The starting design is a 63-residue helical minibinder whose third helix lies against strands and loops of its target, a carboxypeptidase regulatory-like domain-containing protein from Clostridia. None of the binders here was made or tested; structures and binding effects alike are computed.

Target sequence: MLDSVGTLIVRAYTAGGALPISGAVVRIKGAEEANRLVSYSLITDRNGITEAISLPAPSLSYSLSPSPAESPFALYDVEVSADGYYSKRINGVSVFSGINSVQLANMIPSSSGAEDYPRGNVNAQIPENDSL

Starting binder sequence: SSEEEVRALLVKYLPKEDKKGLSLKEIKELKEAVSLYPNDETLKRLWKNLRQIAEEYKIQEQQ

A model of the two together, with the target as the first chain:
Amino acid sequence: MLDSVGTLIVRAYTAGGALPISGAVVRIKGAEEANRLVSYSLITDRNGITEAISLPAPSLSYSLSPSPAESPFALYDVEVSADGYYSKRINGVSVFSGINSVQLANMIPSSSGAEDYPRGNVNAQIPENDSL
Amino acid sequence: SSEEEVRALLVKYLPKEDKKGLSLKEIKELKEAVSLYPNDETLKRLWKNLRQIAEEYKIQEQQ
């Protein structure tokens, strides 16, 4: 079923959008039965960006066949961790065959002295109101 | 049918080209098309994906 690939990069930055977070640990795991063994651990570079990785995704022709049960994407869960920030989980990131996807991660600085309590969770499944 | 129209949109935009993703103009065209099928989960997810690609283009232009 997942006979093709798409790529994914993750960009981590702090509030305000202009400050990259270098050295963040990005974990990517398959979120479906078909990709549940897919697992990556990546580090953001000085620009806050991971290397591009290839992730299994349905082939376009196969996904657009008359089969009613097939989606043209595969789902992945992403977790971003960096010292001084709450961990952020981004569930249900869609990866389409042949698309070089980007997942943006706006990290929230830890605001208290209790550095041991991570509290970020962002679902990627449903778009929110954006202007383009 | 609306299913056939959605499929045609998916074929038009996925995959777009073998060496490039979609331009900002093409992404804006998809935004309008998605508004015609507000309950289609696949188009919603495609739009969310392409929106982040477009934002990345803007970030790169500012750097």
């Amino acid at each position: 079923m997942l006979d093709s690939v798409g790529t994914l990069i993750v960009r981590a930055y702090t509030a305000g959008g202009a400050l990259p977070i270098s050295g963040a640990v990005v974990r990517i795991k398959g979120a479906e039965e078909a990709n549940r063994l897919v697992s990556y651990s990546l580090i953001t570079d000085r620009n806050g960006i991971t290397e591009a990785i290839s992730l299994p995704a349905p082939s376009l022709s196969y996904s657009l066949s008359p089969s009613p049960a097939e989606s043209p994407f595969a789902l992945y869960d992403v977790e971003v961790s960096a010292d001084g920030y709450y961990s952020k989980r981004i569930n249900g990131v869609s990866v389409f065959s042949g698309i070089n996807s980007v997942q943006l991660a706006n990290m929230i600085p830890s605001s208290s002295g209790a550095e041991d309590y991570p509290r970020g969770n962002v679902n990627a499944q449903i778009p929110e109101n954006d202007s383009l | 049918s609306s299913e056939e129209e959605v499929r045609a949109l998916l074929v038009k935009y996925l995959p777009k080209e073998d060496k490039k993703g979609l331009s900002l103009k093409e992404i804006k065209e998809l935004k309008e098309a998605v508004s015609l099928y507000p309950n289609d989960e696949t188009l919603k997810r495609l739009w969310k994906n392409l929106r982040q690609i477009a934002e990345e283009y803007k970030i790169q232009e500012q750097q």

Along the binder's third helix, Thr42, Arg45 and Leu46 meet the target around Pro72, Phe73, Ser94 and Phe96. Binder residues Gln52 and Ile53 lie on the target strand from Ser101 to Leu104, while Glu56 and Ile59 reach the target's Arg11. The first and second helices touch flanking loops. Each mutant carries replacements in the binder and is compared with the template, the best design so far.

True or false: Arg7Asn + Leu46Pro strengthens predicted binding. Arg7, in the first helix, hydrogen-bonds to the backbone of target Ser65, and Leu46 rests on target Phe96.

False; predicted binding gets much weaker. The mutant cannot be placed reliably on the target, so its contacts are unknown. Proline lacks the backbone NH that a helix needs and may distort the main binding helix, though the two replacements are not separated.

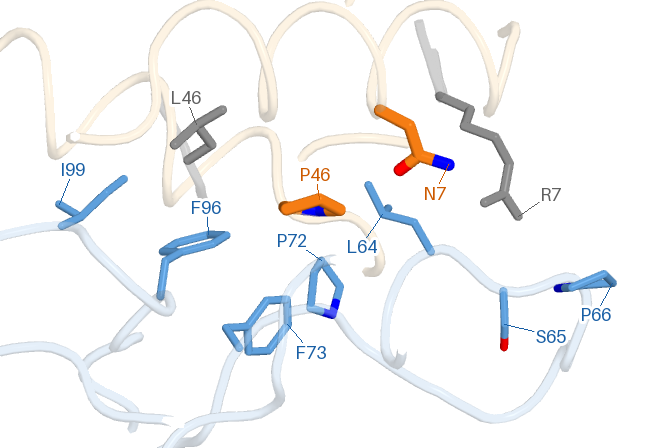
Arg7Asn + Leu46Pro is overlaid on the template's pose near target Ser65 and Phe96, with old side chains gray, new ones orange and target residues blue. Each close-up shows one of several predicted models, with close polar atoms joined by dashes; the discussion ignores those that don't recur across predictions.

Is Gln52Asn harmful or helpful? Gln52 lies against target Val102, Gln103 and Leu104, hydrogen-bonding to Gln103 and the backbone of Leu104.

Very harmful, the prediction says. Asn52 still touches target Val102 and Leu104, but trades the old hydrogen bonds for one to the Val102 backbone, and neighboring contacts shift. Asparagine carries the same amide on a chain one carbon shorter, which probably leaves it short of glutamine's partners.

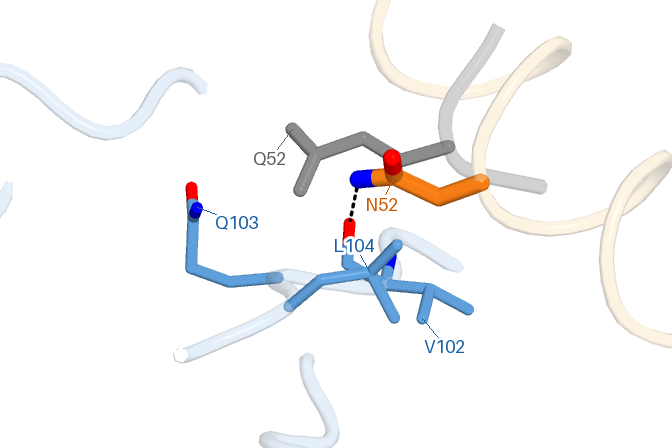
Gln52Asn is shown with target Val102, Gln103 and Leu104.

Is Lys48Asn + Glu56Phe a gain, a loss or neutral for predicted binding? In the third helix, Lys48 lies along target Ala124, Ile126 and Pro127, while Glu56 touches target Val102 and forms a salt bridge with Arg11.

A predicted gain, and this mutant becomes the template. Asn48 hydrogen-bonds to the backbone of target Ala124, and Phe56 contacts target Arg11, Ile49, Val102 and Leu104. Covering this largely hydrophobic patch may be worth more than the salt bridge, but either replacement could be responsible.

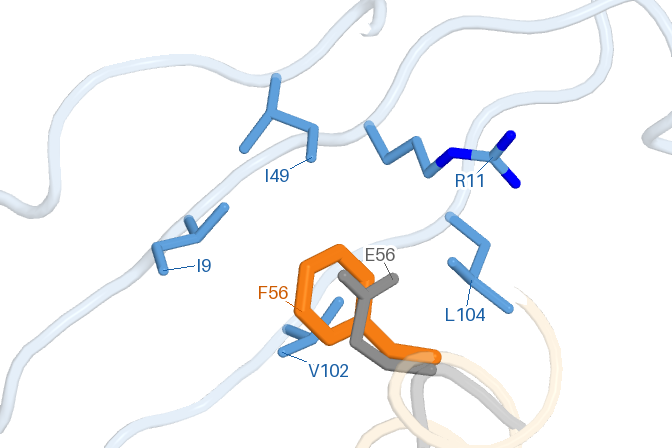
Glu56Phe appears among target Ile9, Arg11, Ile49, Val102 and Leu104.

Is a Gln52Asn mutant expected to bind less well than this new template? Here Gln52 again hydrogen-bonds to target Gln103 and the Leu104 backbone.

Yes, it is expected to bind less well. Asn52 bonds to the backbone of target Val102 instead. Farther away, binder Arg7 loses its bond to target Ser65, and binder Lys31 its salt bridge to target Asp130. Side-chain reach seems to matter in this background too.

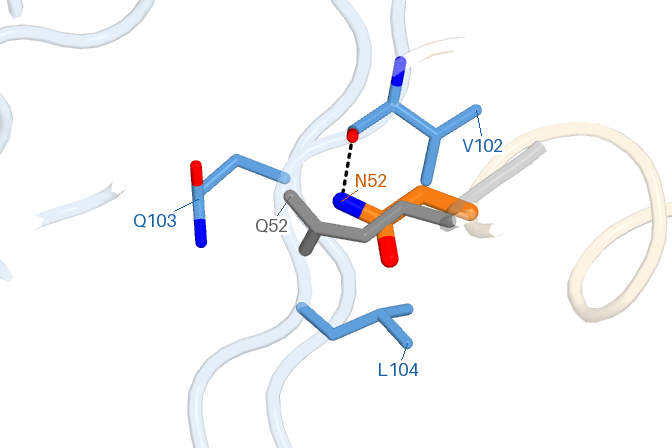
Gln52Asn sits beside the target strand from Val102 to Leu104.

What's the likely effect of Arg7Asn + Arg45Ser? Arg7 bonds to the target backbone at Leu64 and Ser65. Arg45 stretches across target Phe73 and Leu75, hydrogen-bonding to Ser94, Gln125 and the Gly92 backbone.

Likely a loss in binding, as modelled. Asn7 has no lasting contact. Ser45 touches target Phe73 and Phe96 and keeps the bond to Gln125, but misses Gly92 and Ser94. Serine is probably too short to span this site, although losing Arg7 may contribute.

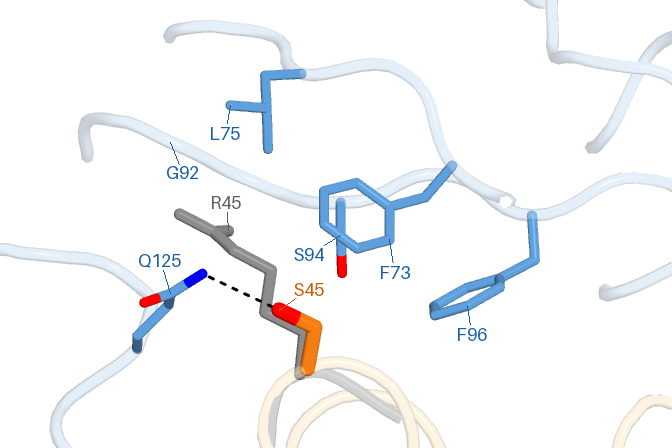
Arg45Ser is drawn with target Phe73, Gly92, Ser94, Phe96 and Gln125.

True or false: Ile59Trp strengthens predicted binding. Ile59, toward the end of the third helix, touches target Arg11.

True, predicted binding improves, and Trp59 joins the template. It keeps the contact with target Arg11 and adds Ile49, even as binder Phe56 leaves target Leu104 and some outlying polar contacts lapse. The gain belongs to this lone replacement, probably because the broad indole ring covers surface that isoleucine cannot reach.

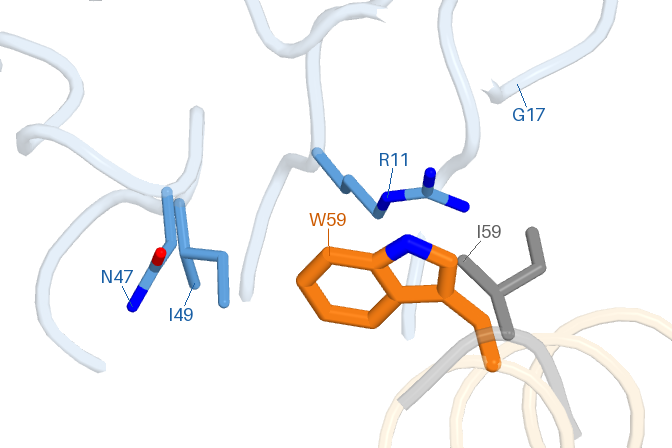
Ile59Trp is shown near target Arg11, Gly17, Asn47 and Ile49.

Is Arg7Glu + Leu14Phe + Ile53Val harmful or helpful? In the first helix, Arg7 only grazes the target loop at Leu64 to Pro66, and Leu14 contacts target Leu60 and Phe96. Ile53 sits on target Asn100, Ser101 and Val102.

Harmful, by a wide computed margin. Neither Glu7 nor Phe14 stays in contact, and Val53 keeps target Ser101 and Val102 but loses Asn100. Poorer hydrophobic fit at positions 14 and 53 is a plausible cause, though the charge reversal at 7 cannot be excluded.

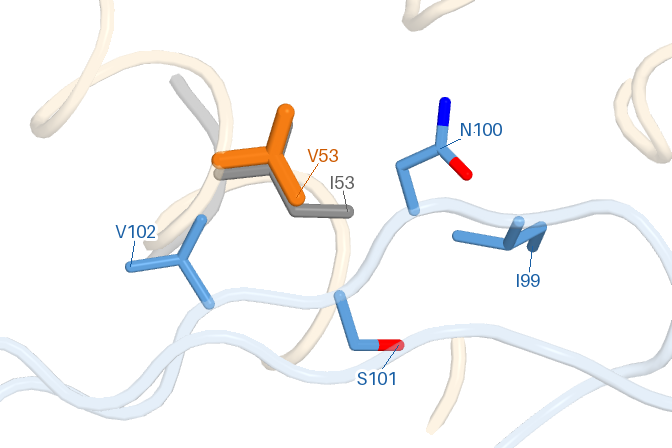
Ile53Val appears beside target Ile99, Asn100, Ser101 and Val102.

Would you label Glu55Phe + Phe56Met a gain, a loss or neutral? Glu55, in the third helix, leans on target Leu104, and Phe56 covers target Arg11, Ile49 and Val102.

A large loss in predicted binding. Phe55 touches target Leu104 and Asn129, and Met56 keeps target Arg11 and Val102, but neither Met56 nor Trp59 holds target Ile49. A flexible chain may fill this patch less well than a flat ring, and Phe55 may carry its own cost.

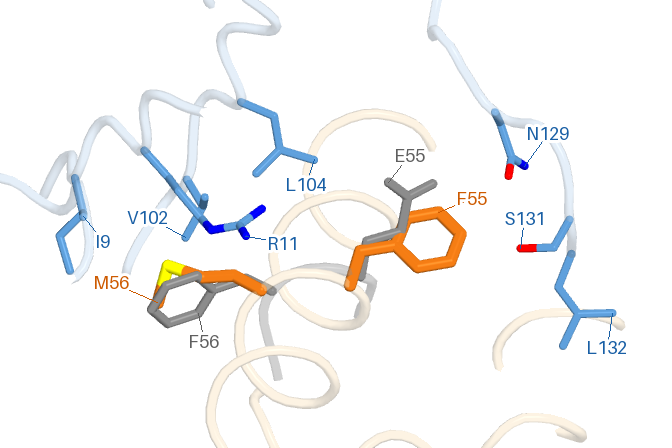
Glu55Phe + Phe56Met is drawn with target Arg11, Val102, Leu104 and Asn129.

Is the Val11Tyr + Pro15Lys + Asn49Ala mutant predicted to bind less well than the template? In the first helix, Val11 touches target Leu64 and Pro15 touches target Ile99. In the third, Asn49 contacts target Phe96 and hydrogen-bonds to Ser101 and the Ser94 backbone.

No, it is predicted to bind better, and all three replacements are kept. Binder Tyr11 and Leu14 now lie on target Ile99, and binder Phe56 gains target Ile9, while Lys15 and Ala49 make only glancing contact. Removing proline and adding alanine may steady the helices and, with the new packing, outweigh the lost hydrogen bonds. No single replacement can take the credit.

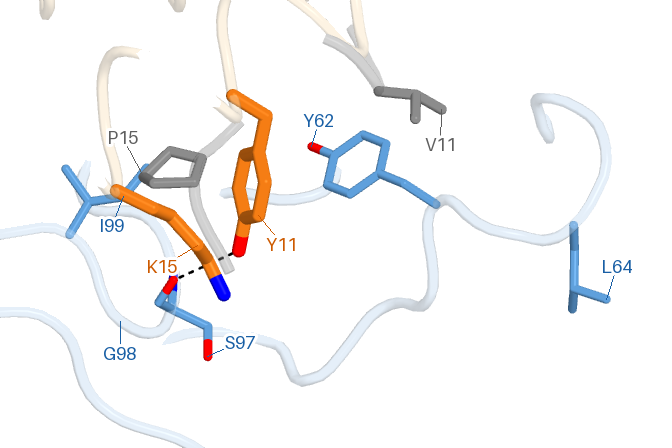
Val11Tyr + Pro15Lys is shown near target Leu64, Ser97 and Ile99.

What's the likely effect of Thr42Ile + Gln52Asn + Trp59Phe? Thr42 touches target Pro72, Gln52 bonds to target Gln103 and Leu104, and Trp59 covers target Arg11, Asn47 and Ile49.

A loss in binding is predicted. Ile42 stays on target Pro72, and Asn52 keeps the backbone bond to target Leu104 but loses Gln103. Phe59 touches target Arg11 and Gly17, leaving Asn47 and Ile49. The smaller side chains at 52 and 59 may both contribute.

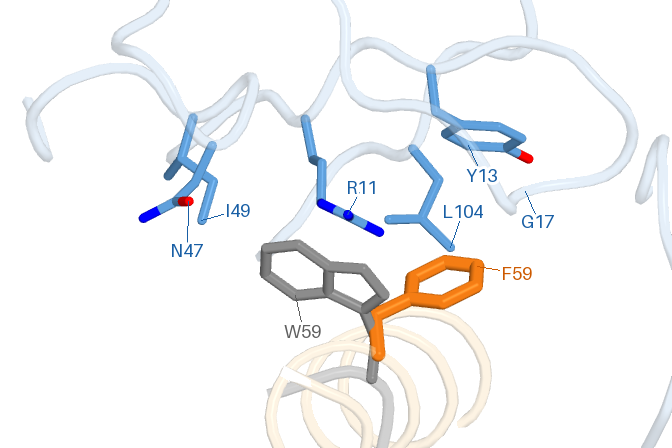
Trp59Phe appears with target Arg11, Gly17, Asn47 and Ile49.

True or false: Ser35Ala + Gln52Asn strengthens predicted binding. Ser35, in the second helix, has no regular target partner, whereas Gln52 bonds to target Gln103 and Leu104.

False; computed binding gets weaker. Ala35 likewise stays off the target, Asn52 merely brushes the strand, and binder Ile53 loses target Ser101. The shortened amide is the likelier cause, given its effect alone.

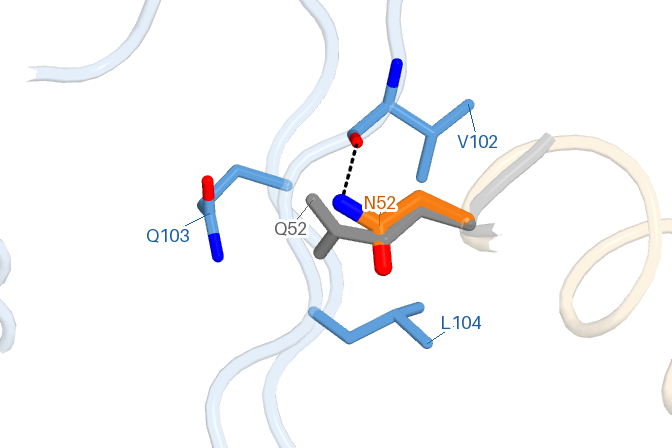
Gln52Asn is seen alongside target Val102, Gln103 and Leu104.

Is Arg45Ser + Glu55Phe harmful or helpful? Arg45 contacts target Phe73 and Gln125 and bonds to Ser94 and the Gly92 backbone. Glu55 rests on target Leu104, close to the like charge of target Asp130.

Strongly harmful, in the prediction. Ser45 bonds to target Ser94 and Gln125 but not Gly92, Phe55 only skims target Leu104 and Ser131, and binder Tyr11 leaves target Ile99. Any relief of charge repulsion apparently fails to repay the lost contacts. Each replacement has also appeared in another unfavorable pair, but never alone.

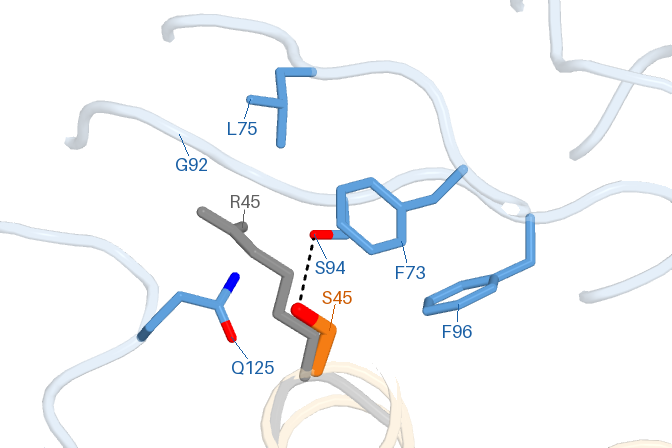
Arg45Ser is shown among target Phe73, Gly92, Ser94 and Gln125.

Does Glu4Ile + Arg45Tyr count as a gain, a loss or neutral? Glu4, early in the first helix, has no stable contact, while Arg45 hydrogen-bonds to target Gly92 and Ser94.

A loss in modelled binding. Ile4 reaches target Pro66, and Tyr45 lies against target Phe73, Leu75, Ser94 and Gln125, but without arginine's hydrogen bonds. Since the mutant falls behind despite added contacts elsewhere, bulk alone seems a poor substitute for arginine's long reach and polar tip.

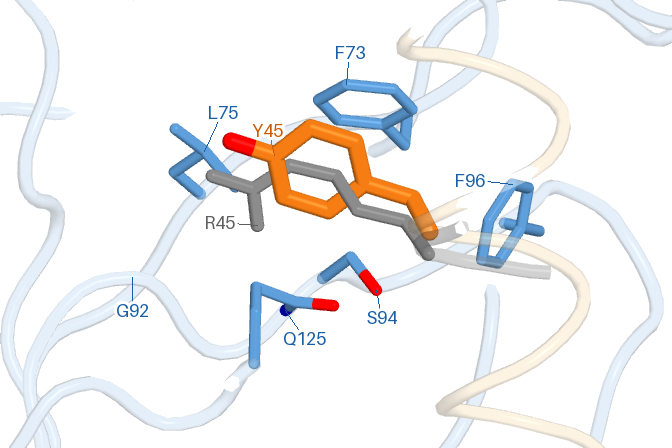
Arg45Tyr is drawn with target Phe73, Leu75, Gly92, Ser94 and Gln125.

Should the Glu4Gly + Leu46Ile + Gln52Asn mutant be expected to bind less well than the template? Glu4 has no firm partner, Leu46 rests on target Phe96, and Gln52 bonds to target Gln103 and Leu104.

Yes, less well, as computed. Gly4 hardly meets target Leu64, Ile46 keeps target Phe96, and Asn52 makes only faint contact with the strand. Binder Tyr11 shifts from target Ile99 to Pro72. The lost bonds at 52 could suffice to explain this, though glycine may also loosen the first helix.

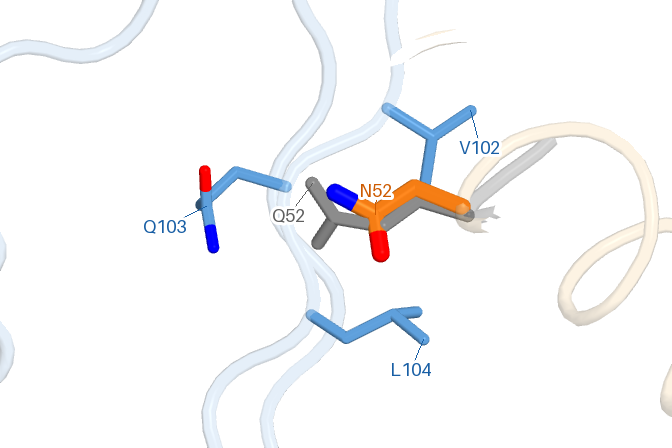
Gln52Asn appears next to target Val102, Gln103 and Leu104.

What's the likely effect of Tyr11Leu + Lys19Arg + Gln52Asn? Tyr11 lies on target Ile99, Lys19 sits in a binder loop without steady contact, and Gln52 bonds to target Gln103 and Leu104.

Likely a large loss in binding, by prediction. All three new side chains make only marginal contact: Leu11 with target Ile99, Arg19 with target Asn100, and Asn52 with target Val102 to Leu104. Binder Ile53 also loses target Ser101, suggesting a looser fit along this whole stretch.

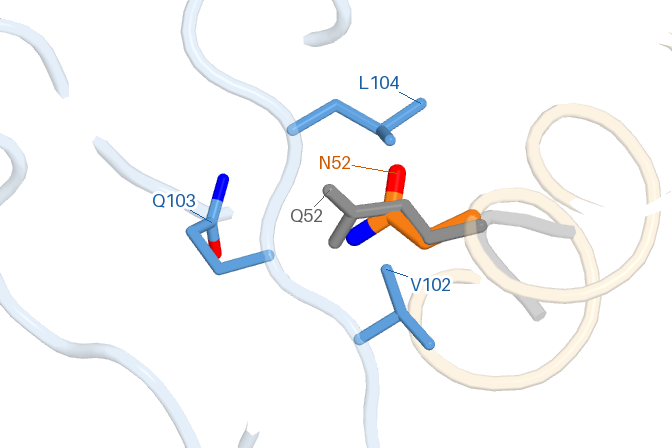
Gln52Asn is pictured with target residues Val102 through Leu104.

True or false: Tyr11Leu + Gln52Asn strengthens predicted binding. As before, Tyr11 touches target Ile99 and Gln52 bonds to target Gln103 and Leu104.

False; predicted binding gets weaker. Leu11 scarcely reaches target Ile99, and Asn52 bonds to the backbone of target Val102, again missing Gln103. The loss is milder than with Lys19Arg included, suggesting that Arg19 adds a cost in this background, although its own faint contact does not explain why.

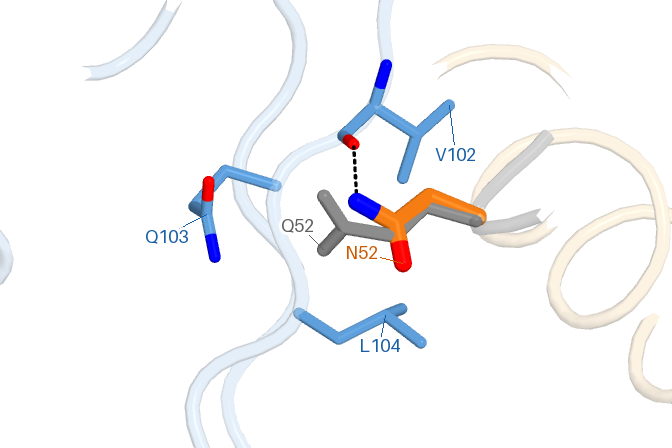
Gln52Asn is shown by the target strand carrying Val102, Gln103 and Leu104.

The best design overall carries Val11Tyr + Pro15Lys + Lys48Asn + Asn49Ala + Glu56Phe + Ile59Trp. It is predicted to bind far better than the starting design, and its interface is modelled with confidence.

Best binder sequence: SSEEEVRALLYKYLKKEDKKGLSLKEIKELKEAVSLYPNDETLKRLWNALRQIAEFYKWQEQQ

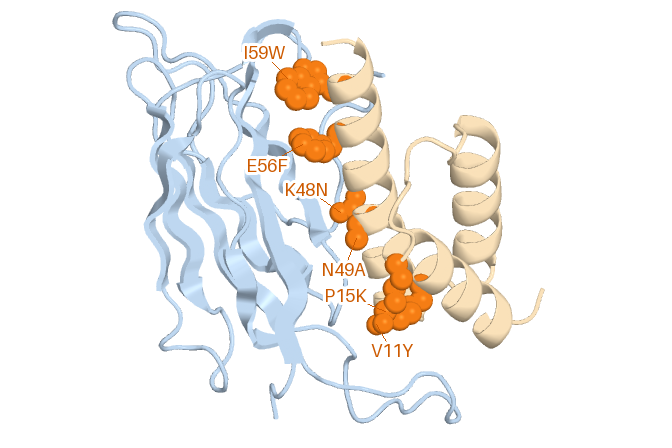
The whole complex shows the target in pale blue and the binder in pale orange, with side chains that differ from the start as orange spheres.

The predictions favor a binder whose third helix carries the interface, combining long polar side chains with an aromatic end. Position 52 calls for glutamine, which bonds to target Gln103 and the Leu104 backbone; every mutant with asparagine there loses the Gln103 bond and fares worse. Position 45 appears to want arginine, reaching target Gly92 and Ser94, though it is never replaced alone. Over the target patch around Arg11 and Ile49, large rings are favored, most clearly Trp59 and probably Phe56.

In support, the favored design has aliphatic Leu46 on target Phe96, Ile53 on target Ser101 and Val102, and Asn48 bonded to the backbone of target Ala124, while Tyr11 and Leu14 cover target Ile99. The predictions argue most firmly against shortening Gln52. On the weaker evidence of combined replacements, they also discourage proline within the third helix, serine or tyrosine at 45, phenylalanine at 55, and smaller side chains at 53, 56 and 59.